An antibody Fv against L-rhamnose mutarotase

The starting design was an antibody Fv seated on L-rhamnose mutarotase from Sphingomonadaceae, its heavy chain (HC) against strands and loops, its light chain (LC) reaching a helix. All structures and binding effects here were predicted, not measured.

Target: MTNSKRLCLALDLRDDAAAIAEYDRIHAAGAVPAPVNANLRSAGIIDMEIWRVANRLVMICEVTETFDGFGQADHSNAEIRAWDVLTSSLQSPIDGADAVGWAEMRRVYNLADQA

Starting design: VH: QVQLQESGAELVRPGASVKLSCKASGYTFTLSSMNWVKQRPGQGLEWIGNINPGGGTTNYNQKFKDKATLTVDKSSNTAYIQLSSPTSEDSAVYYCTRLFMNYAYWGQGTTLTVSA VL: DIQLTQSPALMSASPGEKVTMTCSASSSAGPIYWYQQKPRSSPKPWIYLDSLLNSGVPARFSGSGSGTSYSLTISSMEAEDAATYYCQQYQGGRMTFGGGTKLELK

Predicted starting complex, target first:
């Protein structure tokens, strides 16, 4: 029995081929600094995938009850803060969303809810 | 379209318990803690505490531990702060605020006046 | 809890002057968030992750720092920058604010 929940978020990259290529490069397998990965786990993220088409990102993750969107993350580590600054410099808010960063997506359909 | 809509201004007599609300919309209420912040006229910002709606876990600033009680109603996506035995020192603007993925979201604030 | 001390508590600047205010932490802090607040208004998110500007914040603002020492800088003061600025941190599920720096137009 898990206390986990699915969280789906959306965000854009700057619509700039260099920014898109850089985002893919720094997230490639083995490229993300180990403290960044450890911080995600300590913040209550059990699993995370980021998907991209064109400049649109979708994050799909499973989170625990301890996840509170921010306050459990270890941002005292300078490498983690530098990573957040770097990734934020490549990103852009989605037009029409009121979020200034990752916007929570609304589930509009679930087959399991169908009779 | 994250919104934190706080309840309207309150005028209460000393000692009359008061409960202020913060209705959240545009996000999954149970996935981020709601913080409460006090600001007296002409003074700075003081963190009162927070509540994680998912499990009901609370953290309080020690200064407010015996003054404030934080609760949530998950069915209405509303966070509450109840102030016990209000005095003139409790007259302030009370804000609700959340941090999510490195961004802060604030309610508009509720002015509480405790009349002598 | 991490204590944040802002200096100076009050300062004045003429249009065009460079303004720097500081936020010192009792132990290693970060990320630091900065808010601008004008009279009769709620605090506005201004700078996040130590150094990134929120949407709509003029480019004359910058944030910097690490460890226990952080600052907000205005490269060239404008009349509309007169406000009180607060720094804030949020670690271990606990939030703290600095005491504020009130910036007045000279």
């Amino acid at each position: 029995m898990t206390n986990s929940k699915r969280l789906c978020l959306a965000l854009d990259l700057r619509d700039d081929a260099a920014a898109i290529a850089e985002y893919d490069r720094i997230h490639a397998a083995g490229a993300v600094p180990a403290p960044v990965n450890a911080n995600l786990r300590s913040a209550g993220i059990i699993d995370m995938e980021i998907w991209r088409v064109a400049n649109r990102l979708v994050m799909i993750c499973e989170v625990t009850e301890t996840f509170d969107g921010f306050g459990q993350a270890d941002h005292s580590n300078a490498e983690i803060r530098a990573w957040d600054v770097l990734t934020s410099s490549l990103q852009s808010p989605i037009d029409g969303a009121d979020a200034v960063g990752w916007a929570e997506m609304r589930r509009v359909y679930n087959l399991a809810d169908q009779a | 379209q994250v919104q934190l809509q706080e309840s309207g201004a309150e005028l209460v007599r000393p000692g009359a318990s008061v409960k202020l609300s913060c209705k959240a919309s545009g996000y999954t209420f149970t996935l981020s803690s709601m913080n409460w912040v006090k600001q007296r006229p002409g003074q700075g910002l003081e963190w009162i505490g927070n509540i994680n709606p998912g499990g009901g876990t609370t953290n309080y600033n020690q200064k407010f531990k015996d003054k404030a009680t934080l609760t949530v109603d998950k069915s209405s996506n509303t966070a509450y702060i109840q102030l016990s035995s209000p005095t003139s020192e409790d007259s302030a603007v009370y804000y609700c605020t959340r941090l999510f993925m490195n961004y802060a979201y604030w309610g508009q604030g509720t002015t509480l006046t405790v009349s002598a | 809890d991490i204590q944040l001390t802002q200096s100076p508590a009050l300062m004045s600047a003429s249009p065009g002057e460079k303004v720097t205010m500081t936020c010192s932490a009792s132990s290693s802090a970060g990320p630091i968030y900065w808010y601008q607040q004008k009279p009769r208004s709620s605090p506005k998110p201004w700078i996040y992750l130590d150094s990134l500007l929120n949407s709509g914040v003029p480019a004359r603002f910058s944030g910097s720092g690490s460890g226990t020492s952080y600052s907000l800088t205005i490269s060239s003061m404008e009349a509309e920058d007169a406000a009180t600025y607060y720094c804030q941190q949020y670690q271990g599920g606990r939030m703290t604010f600095g005491g504020g720096t009130k910036l007045e137009l000279k």

Numbering is sequential along each chain. Binder residues are marked HC or LC; unmarked residues are the target's.

Initially, HC Phe100 and HC Met101 both lay against Leu9, the latter also making a backbone hydrogen bond with Gly69. HC Thr28 and HC Thr30 hydrogen-bonded to Glu104 and Lys5, respectively. LC Tyr90 rested on Phe70, and LC Asp50 formed a salt bridge with Arg81. Each mutant was built on, and compared with, the best design so far: the baseline.

With HC F100M, M101R and Y103W plus LC Y48R, the predicted complex was far looser than the baseline's. HC Arg101 found a salt bridge with Asp84, but gave up Trp102 and the Gly69 bond, and neither it nor HC Met100 retained Leu9. The charge pair apparently could not replace that hydrophobic packing.

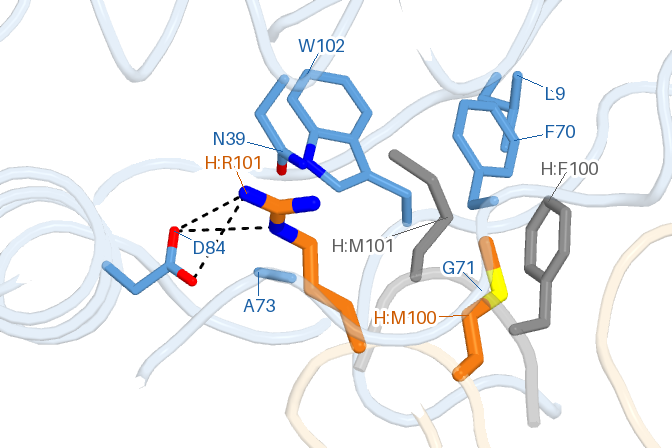
HC M101R and F100M near Leu9, Phe70 and Asp84, with old side chains gray, new ones orange and target residues blue. In every panel, a dashed line is a polar contact in that particular model; only those that persist from model to model count as bonds in the text.

The mutant bearing HC N52R and G54R plus LC S51L and G92D was predicted to underperform the baseline. HC Arg52 moved its hydrogen bond from the Glu65 backbone to Thr66's, and HC Arg54 bonded to the backbone of Thr64 and Glu65. The LC mutations made little contact. These contacts do not explain the loss.

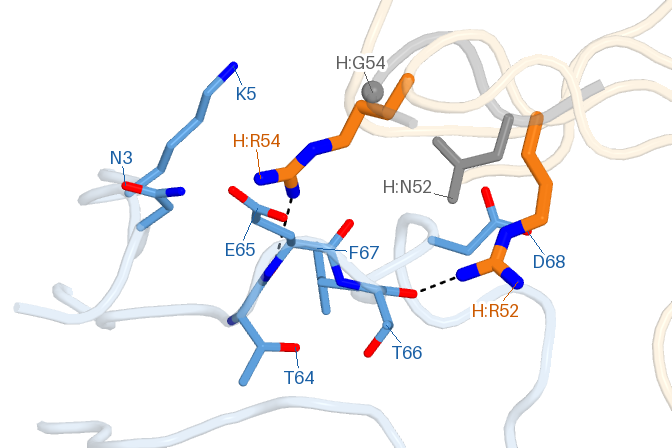
HC G54R and N52R beside Thr64, Glu65 and Thr66.

Carrying HC Y27S plus LC D50E, Y90N and G93E, the binder matched the baseline in modelled strength. The pose shifted, the Arg81 salt bridge went, and LC Asn90 lost the tyrosine's hold on Asp68 and Phe70. New contacts may have compensated: HC Ser27 hydrogen-bonded to Glu104, and LC Glu93 lay against Gln72.

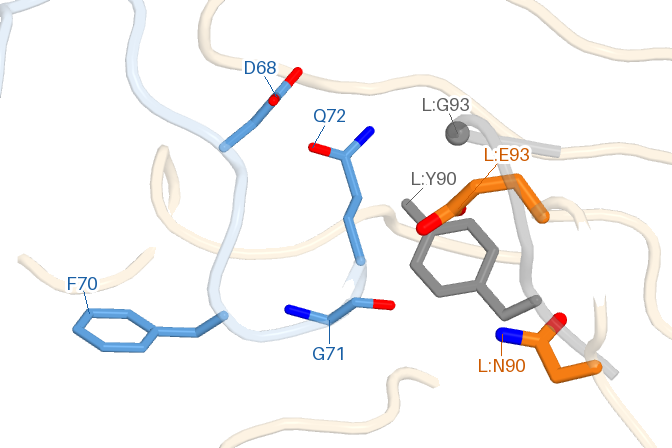
LC Y90N and G93E near Asp68, Phe70 and Gln72.

HC L31F and F100L gave a looser computed complex than the baseline. HC Phe31 met Leu7 instead of Lys5, while HC Leu100 made no lasting contact where the ring had covered Leu9 and Gly69. HC Met101 also lost its Gly69 bond. Hydrophobicity alone seemed insufficient at HC position 100.

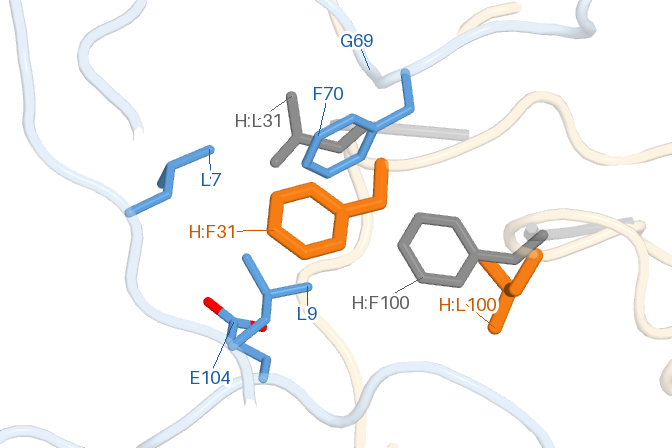
HC L31F and F100L near Leu7, Leu9 and Gly69, with the old binder laid onto the new pose.

The HC L99V and Y105V mutant was predicted to perform like the baseline. Neither valine engaged the target, so a Phe70 contact disappeared. New hydrogen bonds, from HC Leu31 to Gly69 and HC Tyr103 to the Asp98 backbone, perhaps offset this.

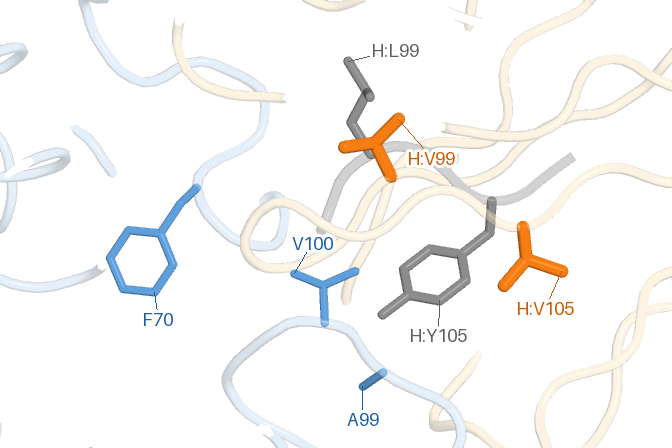
HC L99V and Y105V with Phe70 and Ala99.

With HC G55I and Y105F, the predicted interaction was stronger, and this became the baseline. Where glycine had only grazed Glu65, HC Ile55 nestled against Glu65 and Thr66. HC Phe105 settled on Asp98, whereas the tyrosine had merely brushed Ala99. Added packing plausibly helped, though neither mutation was tested alone.

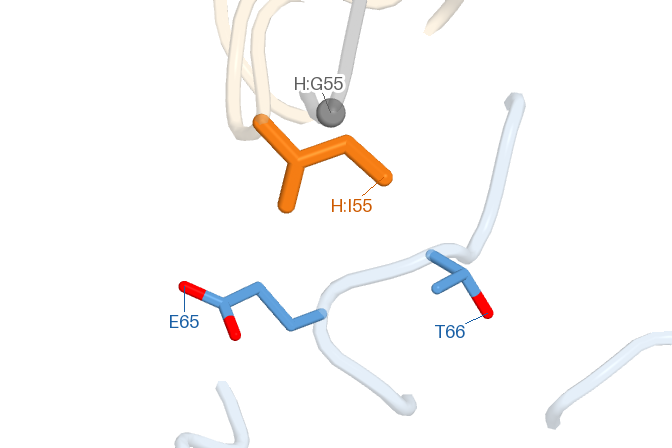
HC G55I beside Glu65 and Thr66.

The complex with HC L99T and Y103F was modelled as about as tight as the baseline's. HC position 99 remained marginal. Lacking the hydroxyl, HC Phe103 lost the Asp98 hydrogen bond but kept Val100 and reached Gly101, suggesting that bond was dispensable.

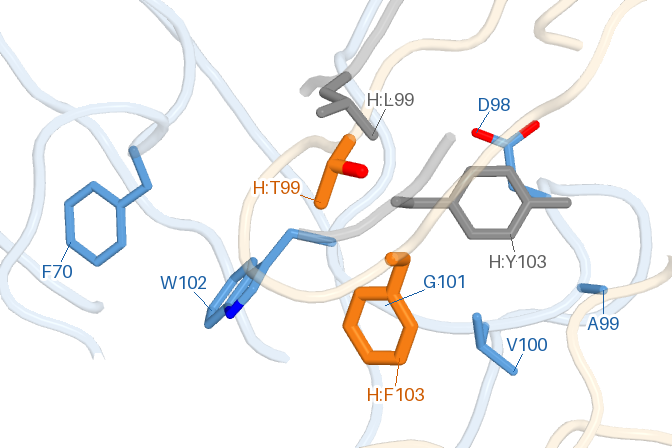
HC Y103F and L99T with Phe70, Asp98 and Val100.

The mutant bearing HC I55V, L99E and F100I plus LC G92K fell short of the baseline in the predictions. HC Ile100 lost the ring's contacts with Leu7, Leu9 and Gly69, and the smaller HC Val55 let go of Thr66. Neither new charge found a salt bridge. Lost packing was a likely cause.

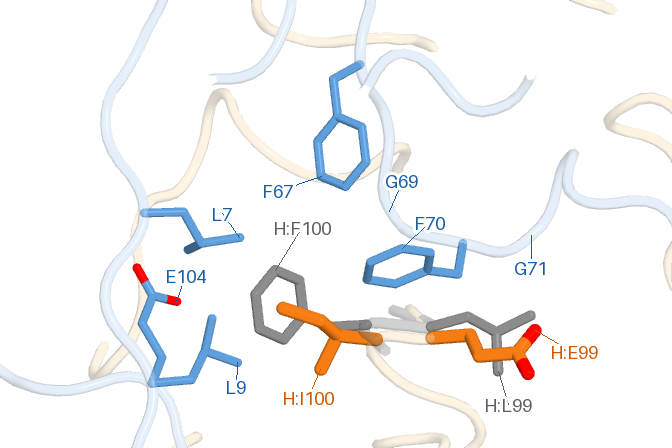
HC F100I and L99E near Leu7, Leu9 and Gly69.

Carrying HC L31A and LC Y48M, the binder was expected to bind about as strongly as the baseline. HC Ala31 gave up Lys5 but kept Leu7 and the Gly69 backbone bond, which needs no large side chain. LC Met48 only skimmed Val100, where the tyrosine had rested.

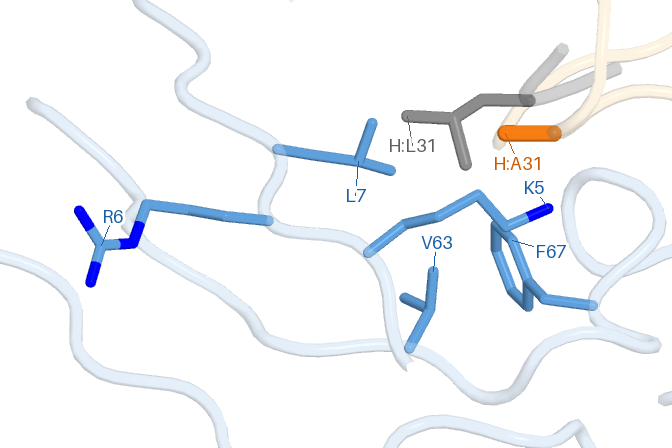
HC L31A near Lys5 and Leu7.

HC S33E and F105W left the predicted complex much like the baseline's. HC Glu33 gained hydrogen bonds to Gln72 and the Asp68 backbone, but brought its negative charge close to Asp68's, possibly cancelling the benefit. The ring at HC position 105 traded Asp98 for Ala99.

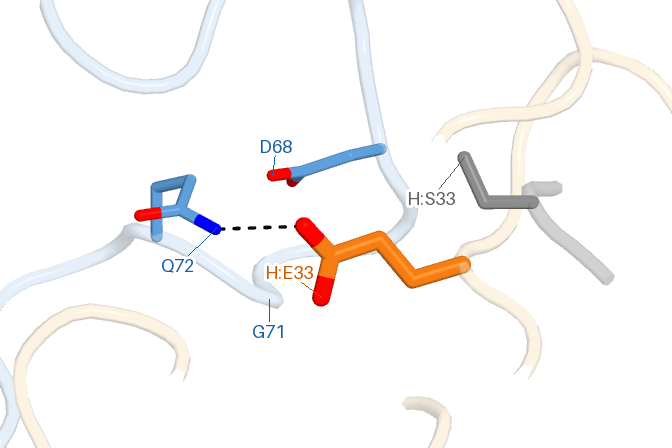
HC S33E beside Asp68 and Gln72.

The HC F100V and LC L52V mutant was predicted to perform far worse than the baseline. HC Val100 lost Leu7, Leu9 and Gly69, LC Val52 kept Ser88 but lost Val85, and hydrogen bonds to Gly69 and Asp98 disappeared elsewhere. Both valines were probably too short for these surfaces.

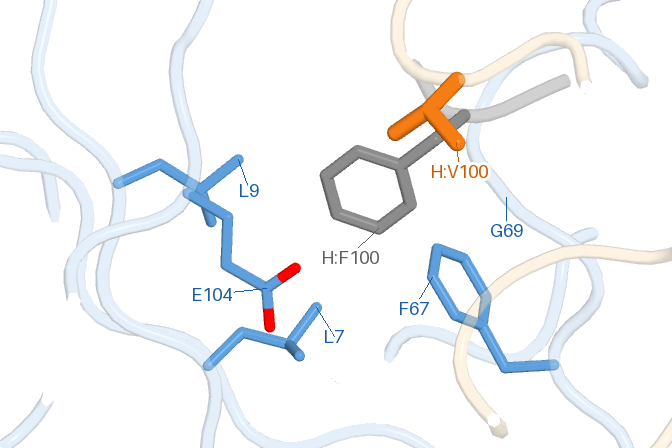
HC F100V with Leu7, Leu9 and Gly69.

With HC Y27H, L99F and F105Y plus LC L53W, the computed interaction was weaker than the baseline's. None of the new rings made more than glancing contact. HC Tyr105 and HC Tyr103 no longer lay against Asp98, and LC Tyr48 left Val100, so the added bulk may have disturbed existing packing.

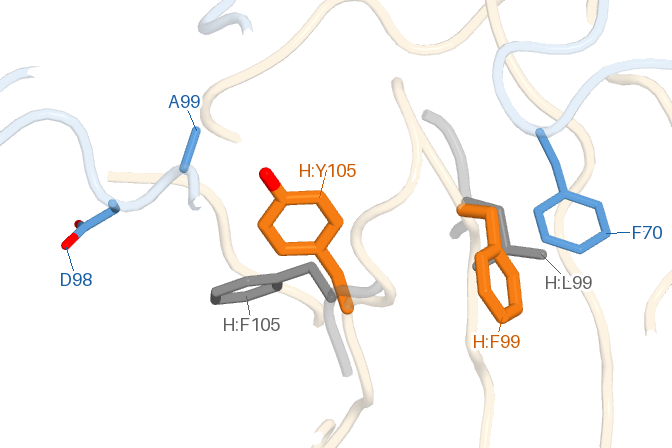
HC L99F and F105Y with Phe70, Asp98 and Ala99.

LC P31F and Q91L gave a tighter predicted complex, which became the baseline. The proline had touched only His75; LC Phe31 also spread across Arg81, Asp84 and Val85 on the helix. LC Leu91 reached Asp74 and Ser76, where glutamine had held nothing, and Arg81 gained hydrogen bonds to the LC backbone. Broader coverage probably explained the gain.

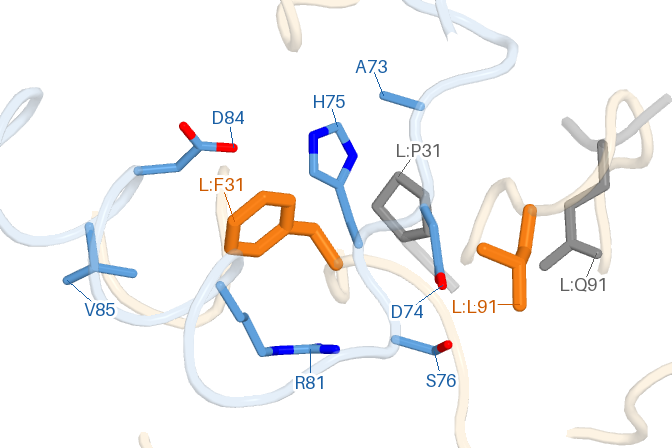
LC P31F and Q91L near His75, Ser76, Arg81 and Val85.

The mutant bearing HC M101S, N102Y and F105Y plus LC L52F was predicted to outperform the baseline, and replaced it. HC Ser101 exchanged methionine's hydrophobic contacts and Gly69 bond for contact with Gly101 and a hydrogen bond to the Trp102 backbone. Two previously marginal positions engaged the helix: HC Tyr102 hydrogen-bonded to Asp84, and LC Phe52 covered Val85, Ser88 and Ser89. HC Tyr105 loosened its contact with Ala99. The helix contacts may have driven the improvement, but no mutation was isolated.

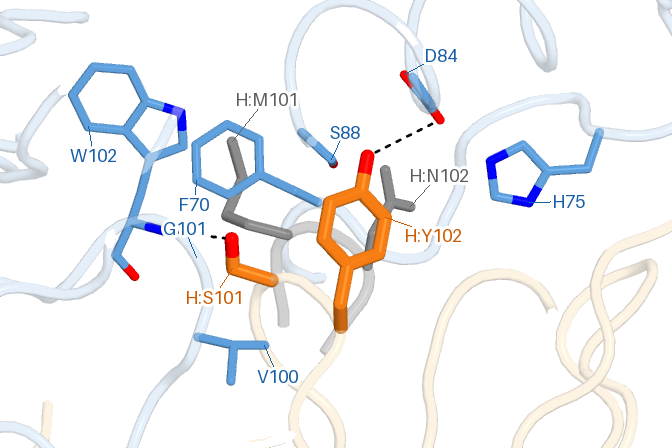
HC M101S and N102Y near Asp84, Gly101 and Trp102.

Carrying HC Y103I and LC G93K, the binder matched the baseline in predicted strength. HC Ile103 sat on Val100 instead of Asp98 and Ala99, while LC Lys93 scarcely reached the target. HC Ser101 lost its Trp102 bond, but HC Tyr105 took over Asp98, perhaps compensating.

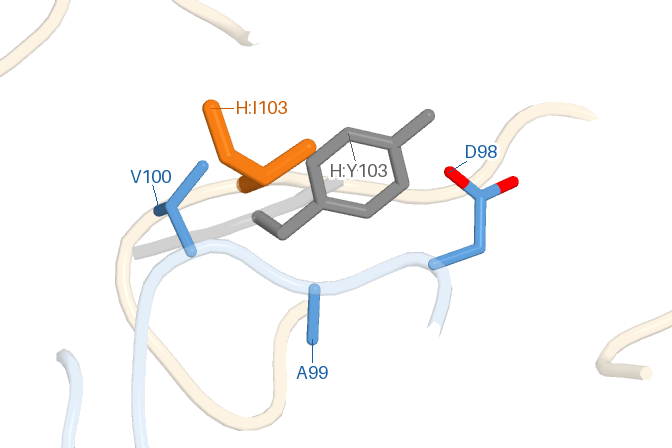
HC Y103I beside Asp98, Ala99 and Val100.

The best design overall, predicted to bind far better than the start, carried HC G55I, M101S and N102Y with LC P31F, L52F and Q91L. HC position 105 had returned to tyrosine.

Final design: VH: QVQLQESGAELVRPGASVKLSCKASGYTFTLSSMNWVKQRPGQGLEWIGNINPGIGTTNYNQKFKDKATLTVDKSSNTAYIQLSSPTSEDSAVYYCTRLFSYYAYWGQGTTLTVSA VL: DIQLTQSPALMSASPGEKVTMTCSASSSAGFIYWYQQKPRSSPKPWIYLDSFLNSGVPARFSGSGSGTSYSLTISSMEAEDAATYYCQQYLGGRMTFGGGTKLELK

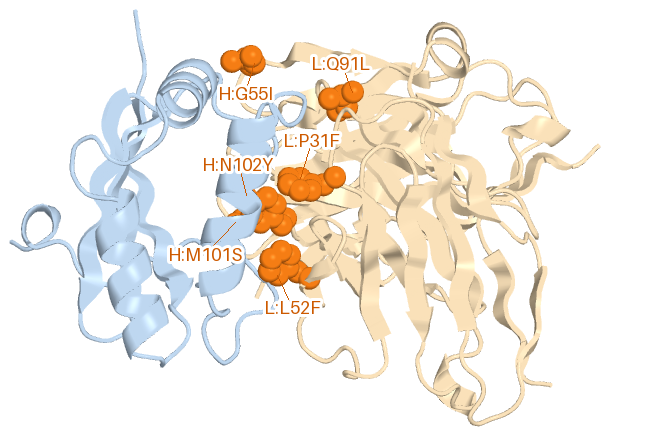
The final complex, target pale blue and binder pale orange, with side chains that differ from the start as orange spheres.

For this target, the predictions favored keeping HC Phe100, which ended against Gly69 and Phe70. Every mutant with an aliphatic residue there fared worse, although each carried other mutations too. They also favored aromatic side chains facing the helix, at LC positions 31 and 52 and HC position 102, alongside isoleucine at HC position 55 against Glu65. Small hydroxyl residues at HC positions 28, 30, 33 and 101 supplied hydrogen bonds to Glu104, Lys5, Asp68 and Trp102, respectively. HC positions 31, 99 and 103 tolerated some smaller residues. The predictions argued against shrinking HC position 100 and LC position 52 together, or adding bulk that finds no surface, and no mutant that introduced a charge improved on its baseline.